The target is a winged helix-turn-helix transcriptional regulator from Sphingomonadales.

Target sequence: MIKTSSEAKDGPRKVPAHDLTALAEKMYQVRRRREALMTARFGGDIFSDPAWDIILDLYIHNSRNQDVSVTSVCAASMVPITTALRYVTVLSERGLIERTKNPKDGRSYLLRLSAAGLQAIEELLTDVDEGLETSASHAAA

Starting binder sequence: SRRERIRRRLRQEGGVDAENEAAADLLADFLAAYEESDDDDDDEDLLLQYGEEMAAYAEEVFGADSAATRRLRRVVRELRRRRQ

Predicted complex (target, then binder):
Amino acid sequence: MIKTSSEAKDGPRKVPAHDLTALAEKMYQVRRRREALMTARFGGDIFSDPAWDIILDLYIHNSRNQDVSVTSVCAASMVPITTALRYVTVLSERGLIERTKNPKDGRSYLLRLSAAGLQAIEELLTDVDEGLETSASHAAA
Amino acid sequence: SRRERIRRRLRQEGGVDAENEAAADLLADFLAAYEESDDDDDDEDLLLQYGEEMAAYAEEVFGADSAATRRLRRVVRELRRRRQ
């Protein structure tokens, strides 16, 4: 748990601005790992940008114990309502998200990540976080 | 466009100011989605839930007795009927 990076020692900046090719390769690899993990768990052909906006919005709100309504999740997708509802339907059918009864109004439902969805997203985020730390350490060398 | 026609109608029903314009846009988006919807769509359950939230929003912004709120409630009633 030691953070003895050169940042802790007030060293010069570690990541050179001109290494944009390495950054692009890193972003590409993260995208590939993301796709592979989620396809293996939930099936392919559904993890476009709007699906990821929905998934991440749910993760963020769920981690803060915040309820997420249908209109809120559709707004997060940044696509028209009918398209957003299709994404919610497909993600629910694949077992990545689920509806839960609203405790404040038993006739309405809230959206959340399923247990499997939460576990997969946490695994992905951990993998991404470790990759970013590796890149920062490598550039310092 | 369909969205623009719906928005214009809502402005005529509810009055116009900056906050009402944002609300009218959101309601127009929903009403356009409702008009595109089919009785056999797999998404009808979610569309109904969306509509209930929009009706509550219209009541908050335009008032319970506004034409916009009454229109949203009629749409919600029709969506409930389709689910029967």
């Amino acid at each position: 748990m030691i953070k003895t990076s050169s940042e802790a020692k007030d060293g010069p900046r570690k990541v050179p601005a001109h290494d944009l090719t390495a950054l692009a390769e890193k972003m590409y690899q993260v995208r590939r790992r993301r796709e592979a993990l989620m396809t293996a768990r939930f099936g392919g052909d559904i993890f476009s940008d709007p699906a990821w906006d929905i998934i991440l919005d749910l993760y963020i709100h769920n981690s803060r114990n915040q309820d997420v309504s249908v209109t809120s999740v559709c707004a997060a997708s940044m696509v028209p309502i009918t398209t957003a509802l299709r994404y919610v339907t497909v993600l629910s059918e694949r077992g990545l998200i689920e509806r839960t009864k609203n405790p404040k109004d038993g006739r309405s439902y809230l959206l959340r990540l399923s247990a499997a969805g939460l576990q997969a997203i946490e695994e992905l985020l951990t993998d991404v976080d470790e990759g970013l730390e590796t890149s920062a350490s490598h550039a310092a060398a | 466009s369909r969205r623009e026609r719906i928005r214009r109608r809502l402005r005529q029903e509810g009055g116009v100011d900056a906050e009402n314009e944002a609300a009218a846009d959101l309601l127009a988006d929903f009403l356009a989605a409702y008009e595109e919807s089919d009785d056999d769509d797999d998404d009808e359950d979610l569309l109904l839930q969306y509509g209930e939230e929009m009706a509550a929003y219209a009541e908050e912004v335009f008032g319970a007795d506004s034409a916009a709120t009454r229109r949203l409630r009629r749409v919600v009633r029709e969506l409930r009927r389709r689910r029967q």

Every structure and binding outcome described here is a prediction from a modelled interface, not a measurement.

## Candidate 1

The binder receives L46I, Q49R, E53R and R80P. In its third helix, L46 rests against the target's V88 and T89, Q49 meets V70 and S108, and E53 hydrogen-bonds to S69, T71 and the backbone of V70 and T71. In its fourth, R80 lies near the target's similarly charged R107.

Introducing these mutations sharply decreases predicted affinity, and no reliable bound arrangement emerges. Arginine cannot accept hydrogen bonds as E53 does, and proline may disrupt a helix, but the effects cannot be separated.

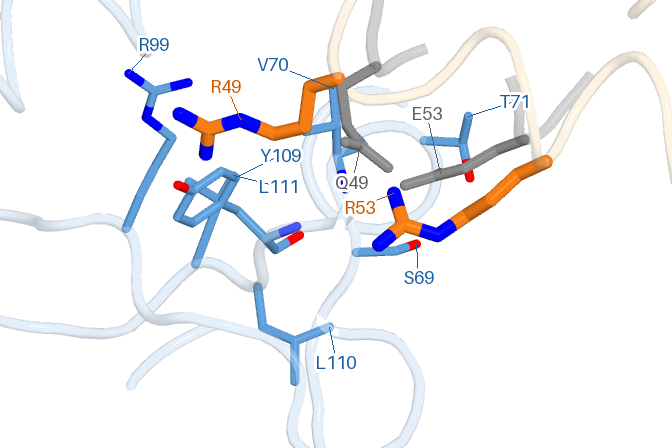
E53R and Q49R overlaid on the earlier pose near target S69, V70, T71 and R99, with old side chains gray, new ones orange and target residues blue. Only one of the repeated predictions is pictured each time, with dashes for its possible hydrogen bonds; the text follows the consensus of the predictions, so the two can differ.

## Candidate 2

D29E and A33G alter the binder's second helix, where D29 grazes the target's I81 and A33 sits against it. Q49I and E53Q change the side chains beside target V70.

Compared with the starting design, this set is predicted to reduce affinity greatly, leaving the binder's placement uncertain. Glutamine keeps glutamate's shape without its charge, so the charge may matter, although glycine could also loosen the second helix.

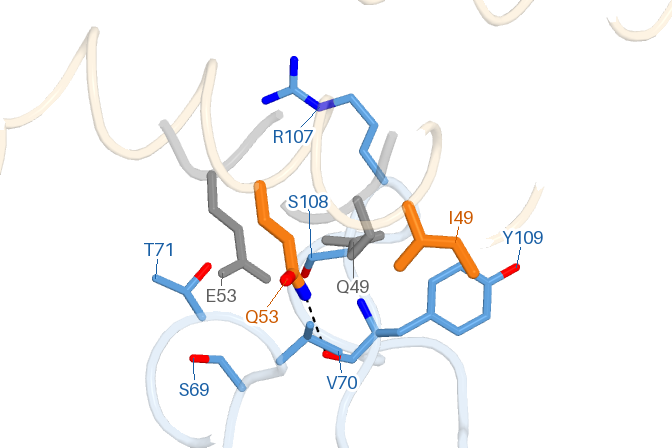
E53Q and Q49I near target S69, V70, T71 and S108.

## Candidate 3

This candidate combines A33F, E36A, Q49N and Y50L. The binder's Y50 lies across target V70, T71, C74 and I81. Of the other three, A33 meets target I81, E36 brushes T82 and Q49 touches V70 and S108.

When these mutations are introduced, predicted binding declines steeply and no dependable complex forms. Leucine may cover too little of the largely nonpolar patch beneath the tyrosine ring.

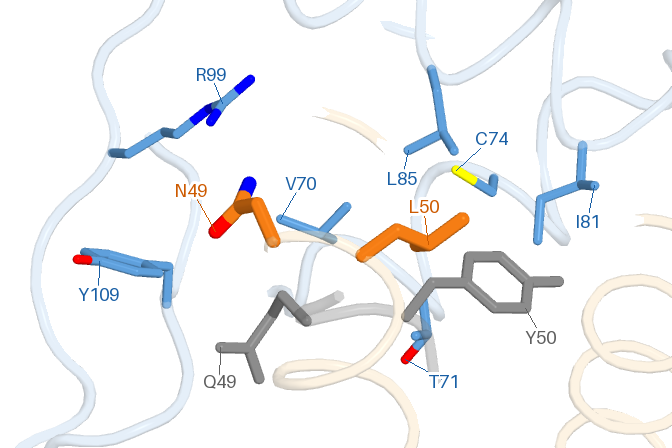
Y50L and Q49N beside target V70, T71, C74 and I81.

## Candidate 4

Y50L returns with only F30Y, at a second-helix position that skims the target's I81.

Consider this pair, which is predicted to worsen binding severely, again without a trustworthy placement. Y50L is common to this candidate and the last, making the loss of its broad ring the likelier cause, though the added hydroxyl at position 30 could contribute.

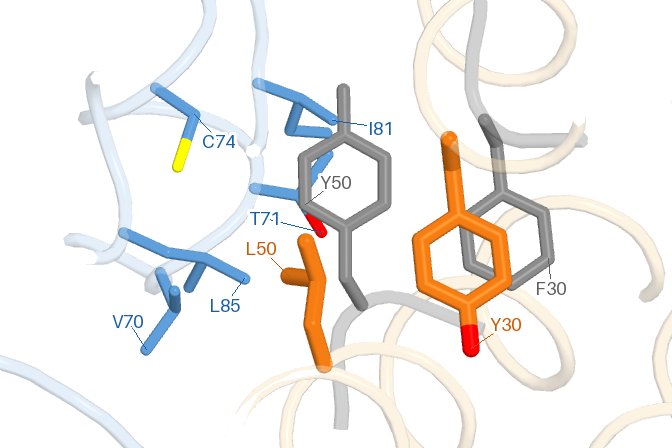
Y50L and F30Y near target V70, C74, I81 and L85.

## Candidate 5

A22D and L27A change second-helix residues with no lasting hold on the target. Y50I and E53Y replace the ring and the carboxylate that meet target V70 and T71.

Against the starting design, these mutations are predicted to leave a far poorer binder, with no credible docking. Two central contacts are altered at once, and trimming L27 might also weaken the binder's fold.

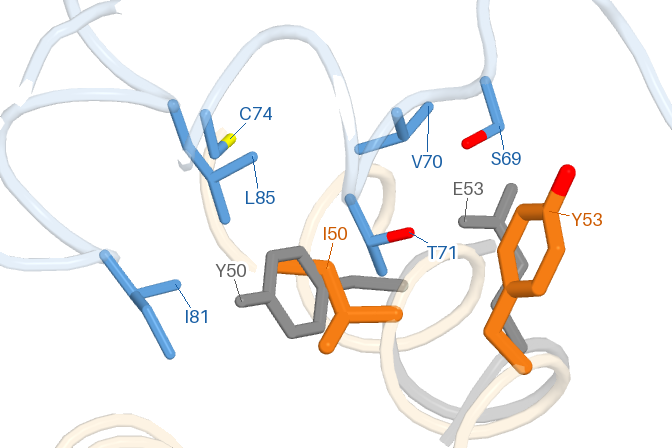
E53Y and Y50I overlaid on the earlier pose near target S69, V70, T71 and C74.

## Candidate 6

Y50F removes the hydroxyl from the binder's ring over target C74 and I81, and E53R reverses the charge beside T71. D29G and E52A remove glancing contacts with target I81 and R107, respectively.

Introducing the four greatly decreases predicted affinity, and the complex is unresolved. Keeping an aromatic ring is not enough here, but the accompanying charge reversal prevents any verdict on the hydroxyl.

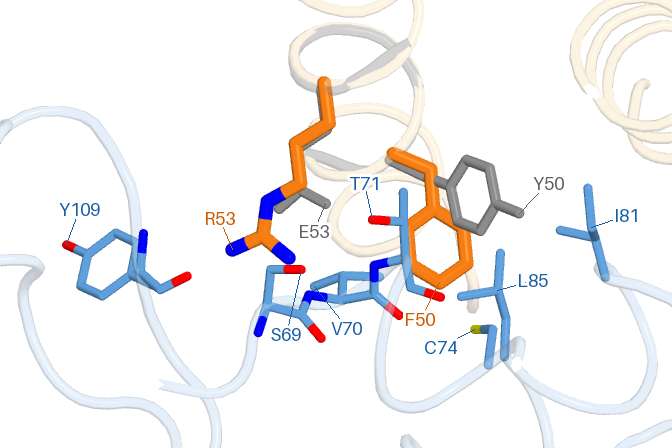
Y50F and E53R overlaid on the earlier pose near target V70, T71, C74 and I81.

## Candidate 7

Q49W puts a bulky ring where the binder's glutamine meets target V70 and S108. E53K puts an amine in place of the carboxylate bonded to S69 and T71.

The pair, compared with the starting design, is predicted to reduce affinity sharply, with no well-defined binding mode. Lysine is probably a poor partner for backbone NH groups, and tryptophan may crowd the site.

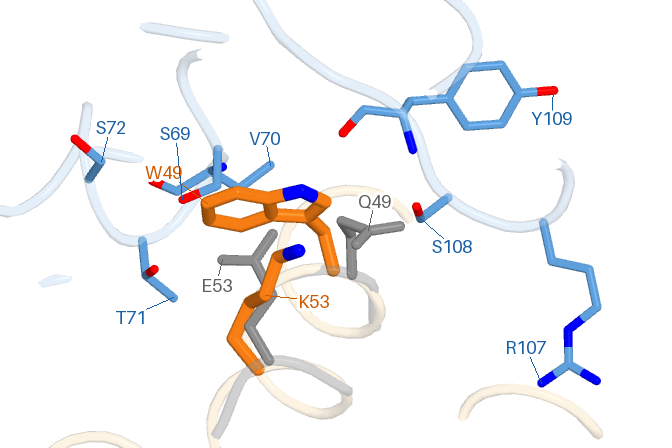
Q49W and E53K overlaid on the earlier pose near target S69, V70, T71 and S108.

## Candidate 8

D43G and E53A remove two acids from the binder's third helix. D43 forms a salt bridge with target R86, hydrogen-bonds to T89 and touches L85, while E53 holds the S69 to T71 segment.

When both are introduced, predicted binding falls steeply and the binder finds no reliable seat. The likely reason is the loss of polar anchors at two separate points, whose shares are unknown.

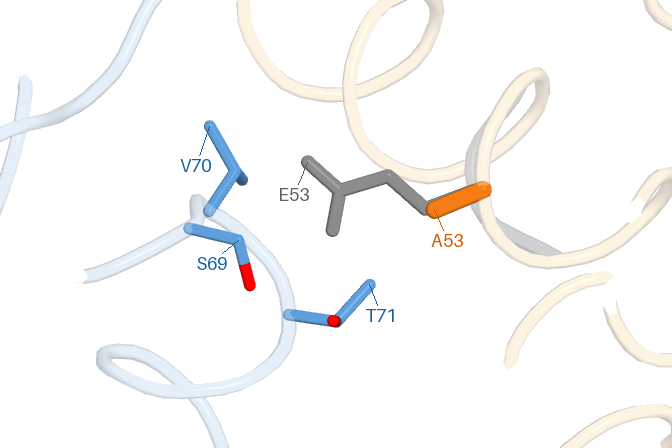
E53A overlaid on the earlier pose beside target S69, V70 and T71.

## Candidate 9

R9Q changes a first-helix residue of the binder that makes no persistent target contact. E52L changes a third-helix residue that just reaches target R107.

Consider these two mutations, which are predicted to improve binding. Neither new side chain engages the target consistently. Instead, the binder's D45 gains a backbone hydrogen bond with target Y109, and L46 gains contacts with R99 and Y109. The effect seems indirect, and the contacts do not show how either mutation causes it. Both carry forward into the best design so far.

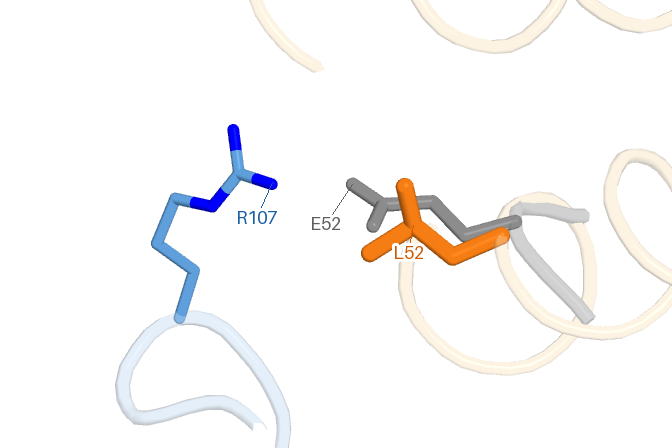
E52L near target R107.

## Candidate 10

D42E, G51S, L52E and M54F all lie in the binder's third helix. At this stage D42 forms a salt bridge with target R86, G51 and L52 have no regular partners, and M54 touches only T71.

Against the best design so far, the set is predicted to give a better binder. F54 spreads over target T71, C74, I81 and L85, while E42 only grazes R86, the restored E52 brushes R107, and S51 stays unengaged. The binder shifts, bringing its L26 onto target T71, C74 and A75. It gives up the A33 contact with target I81 and the hydrogen bonds from D43 to T89 and from D45 to Y109.

Fuller coverage of the nonpolar patch plausibly explains the gain, although M54F is not tested alone. All four mutations are kept, and this becomes the best design so far.

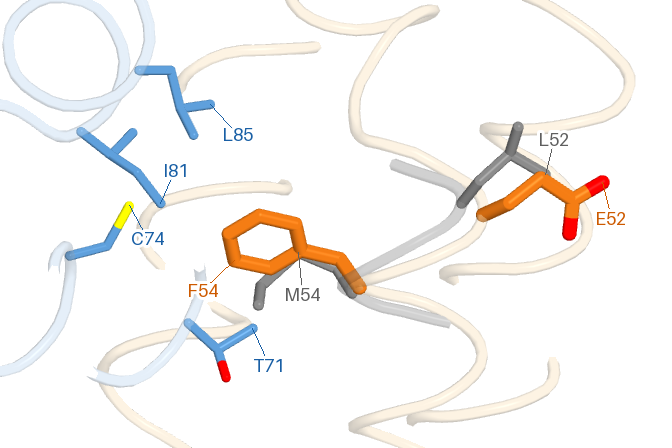
M54F and L52E, with the old binder overlaid on the new pose, near target T71, C74, I81 and L85.

## Candidate 11

The next mutations are E42I, L46E, Q49R and A56D. In the shifted binder, L46 nestles against target T82, L85 and R86, and A56 against R107. E42 lightly touches target R86, and Q49 skims T89 and R99.

Introducing this set greatly decreases predicted affinity. E46 touches only target T89, R49 presses against the positively charged R99, D56 scarcely reaches R107, and I42 has no partner. The binder's Y50 also loses target V88 and R99, and its E53 loses packing against Y109. Lost hydrophobic contact and charge repulsion probably act together.

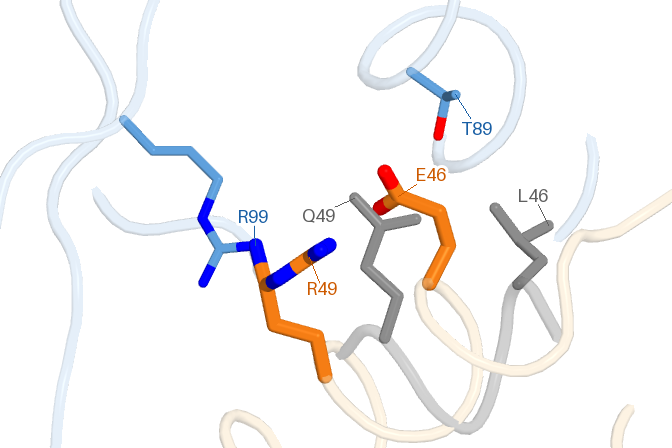
L46E and Q49R, with the old binder overlaid on the new pose, near target T89 and R99.

## Candidate 12

D29Y replaces a binder acid lying against target I81. F54Y adds a hydroxyl to the ring covering T71, C74, I81 and L85.

Compared with the best design so far, the pair is predicted to reduce affinity substantially. Y29 touches target C74, A75, P80 and I81 and hydrogen-bonds to the backbone of C74, V79 and I81. However, Y54 loses target C74 and L85, and the binder's L26 loses C74 and A75. Near target T82, the binder's D43 and L47 replace L46. The new bonds apparently fail to repay the disturbed packing, which either tyrosine could cause.

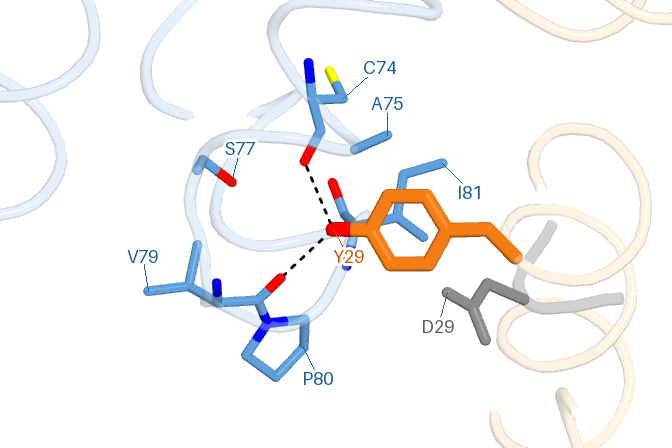
D29Y beside target C74, A75, V79, P80 and I81.

## Candidate 13

L26Y, D29L and F30W enlarge or reshape second-helix residues: L26 meets target T71, C74 and A75, and the other two meet I81. E53I removes a glutamate that now forms a salt bridge with target R99, hydrogen-bonds to the Y109 backbone and lies against V70, S108 and Y109.

When these are introduced, predicted binding declines sharply, with no convincing complex. Isoleucine cannot make the polar bonds, and the larger rings may overfill the patch.

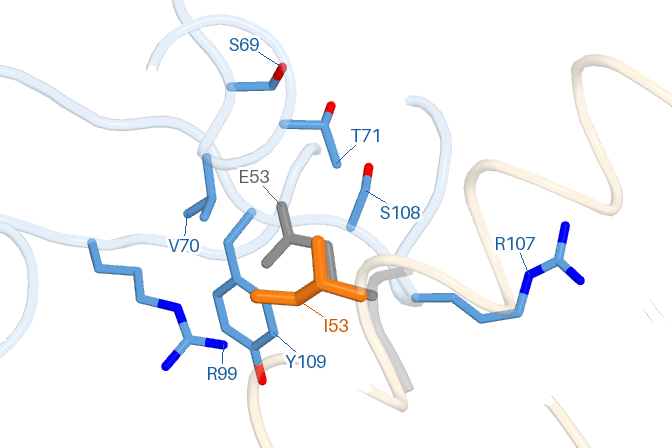
E53I overlaid on the earlier pose near target V70, R99, S108 and Y109.

## Candidate 14

E42N and Q49S alter the binder's light contacts with target R86, T89 and R99. E53Y and E59R replace its salt-bridge partners for R99 and R107, respectively.

Consider this combination, which is predicted to worsen binding greatly and leaves the docking uncertain. Removing three acids and adding an arginine probably makes the binder a poor match for this arginine-rich surface.

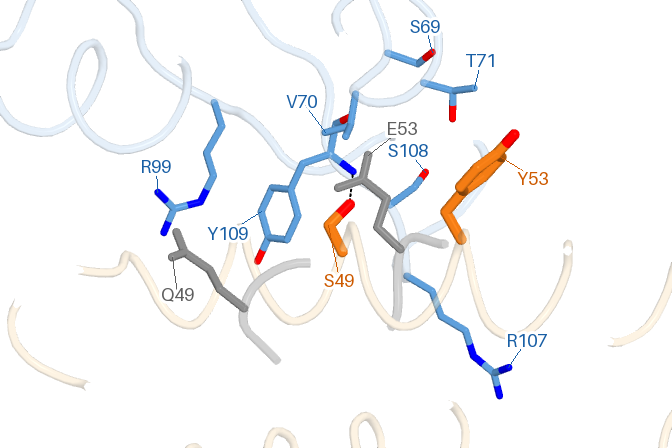
E53Y and Q49S near target V70, R99, R107 and Y109.

## Candidate 15

L46I, Q49L, E53K and A56L run along the binder's third helix. The old residues face, in order, the target's T82 to R86 stretch, T89 and R99, the region around R99 and Y109, and R107.

Against the best design so far, they are predicted to leave a much poorer binder. I46 keeps target T82 and R86 but loses L85, L49 and K53 merely brush T89 and Y109, and L56 disengages. The binder shifts, pulling its L26 off target C74 and A75 and its Y50 off V70. Repulsion between the new lysine and target R99 may help unseat it.

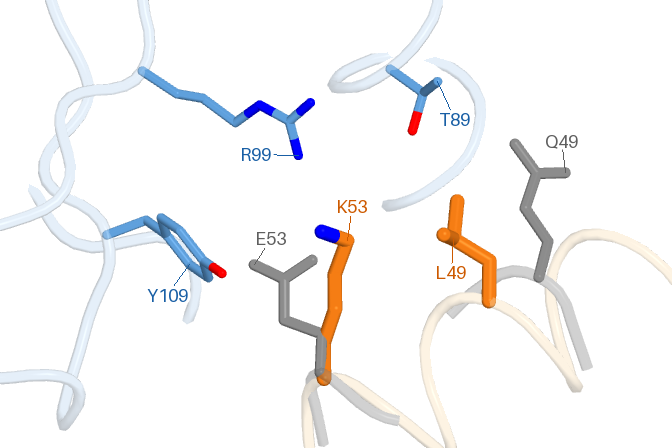
E53K and Q49L, with the old binder overlaid on the new pose, near target T89, R99 and Y109.

## Candidate 16

L26I and F30G change the binder's second helix, where L26 covers target T71, C74 and A75, and F30 leans on I81.

Introducing the pair greatly decreases predicted affinity. I26 loses target C74, and G30 makes no sustained contact. The binder's F54 also loses target L85, its E53 loses the Y109 backbone bond, and its D43 and L47 replace L46 at T82. These scattered changes suggest that the second helix helps position the third.

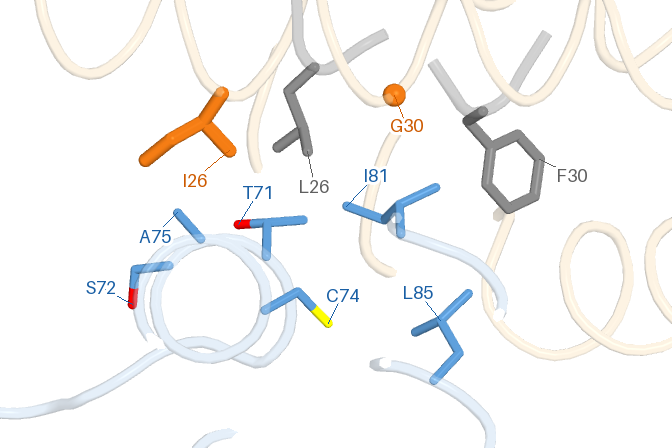
L26I and F30G near target T71, C74, A75 and I81.

## Candidate 17

A32V changes a second-helix residue with no regular target contact. E53D shortens the binder's acid that engages target V70, R99, S108 and Y109.

The pair, compared with the best design so far, is predicted to roughly preserve affinity. V32 remains unengaged. D53 keeps target V70, S108 and the Y109 backbone bond but loses the R99 salt bridge and its packing against Y109. The binder's A56 leaves target R107, and D43 replaces L46 at T82. A carboxylate in this spot therefore seems to matter more than the salt bridge itself. Neither mutation is kept.

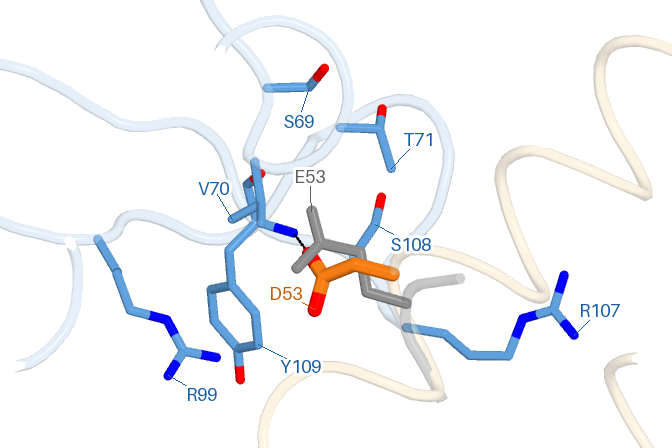
E53D near target V70, R99, S108 and Y109.

## What the target asks of a binder

The best design overall is candidate 10, which differs from the start by R9Q, D42E, G51S and M54F. Its modelled interface is confident, and it is predicted to bind far better than the starting design.

Final binder sequence: SRRERIRRQLRQEGGVDAENEAAADLLADFLAAYEESDDDDEDEDLLLQYSEEFAAYAEEVFGADSAATRRLRRVVRELRRRRQ

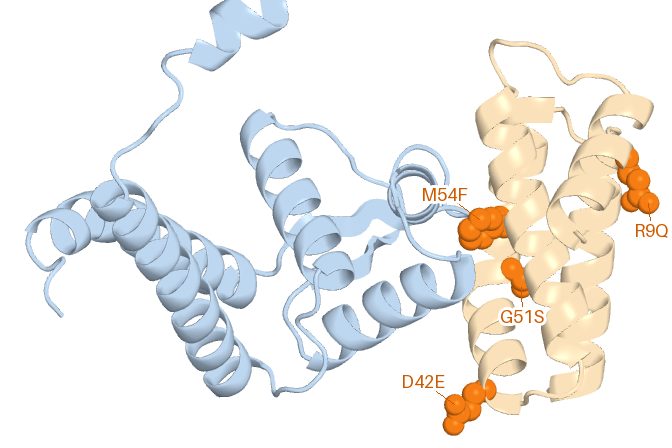
The final complex, with the target pale blue, the binder pale orange and side chains that differ from the start as orange spheres.

The predictions favor nonpolar coverage of the target's T71, C74, A75, I81 and L85, supplied by the binder's L26, F30 and F54, with D29 and Y57 contributing further contacts. They also favor leucine at binder position 46, against target T82, L85 and R86, and tyrosine at 50, which ends up touching V70, L85, V88 and R99 and hydrogen-bonding to T89.

Acids suit the surrounding arginines: the binder's D43 pairs with target R86, E53 with R99 and E59 with R107. Position 53 shows the most consistent preference, as only glutamate or aspartate appears there without a large predicted loss.

Because mutations come in groups, individual preferences remain inferences. Taken together, the predictions argue against positive charge at binder positions 49, 53 and 59, removing the rings at 30 and 50, and polar groups at 46 and 54. They also disfavor added bulk that wins new contacts while existing packing is lost.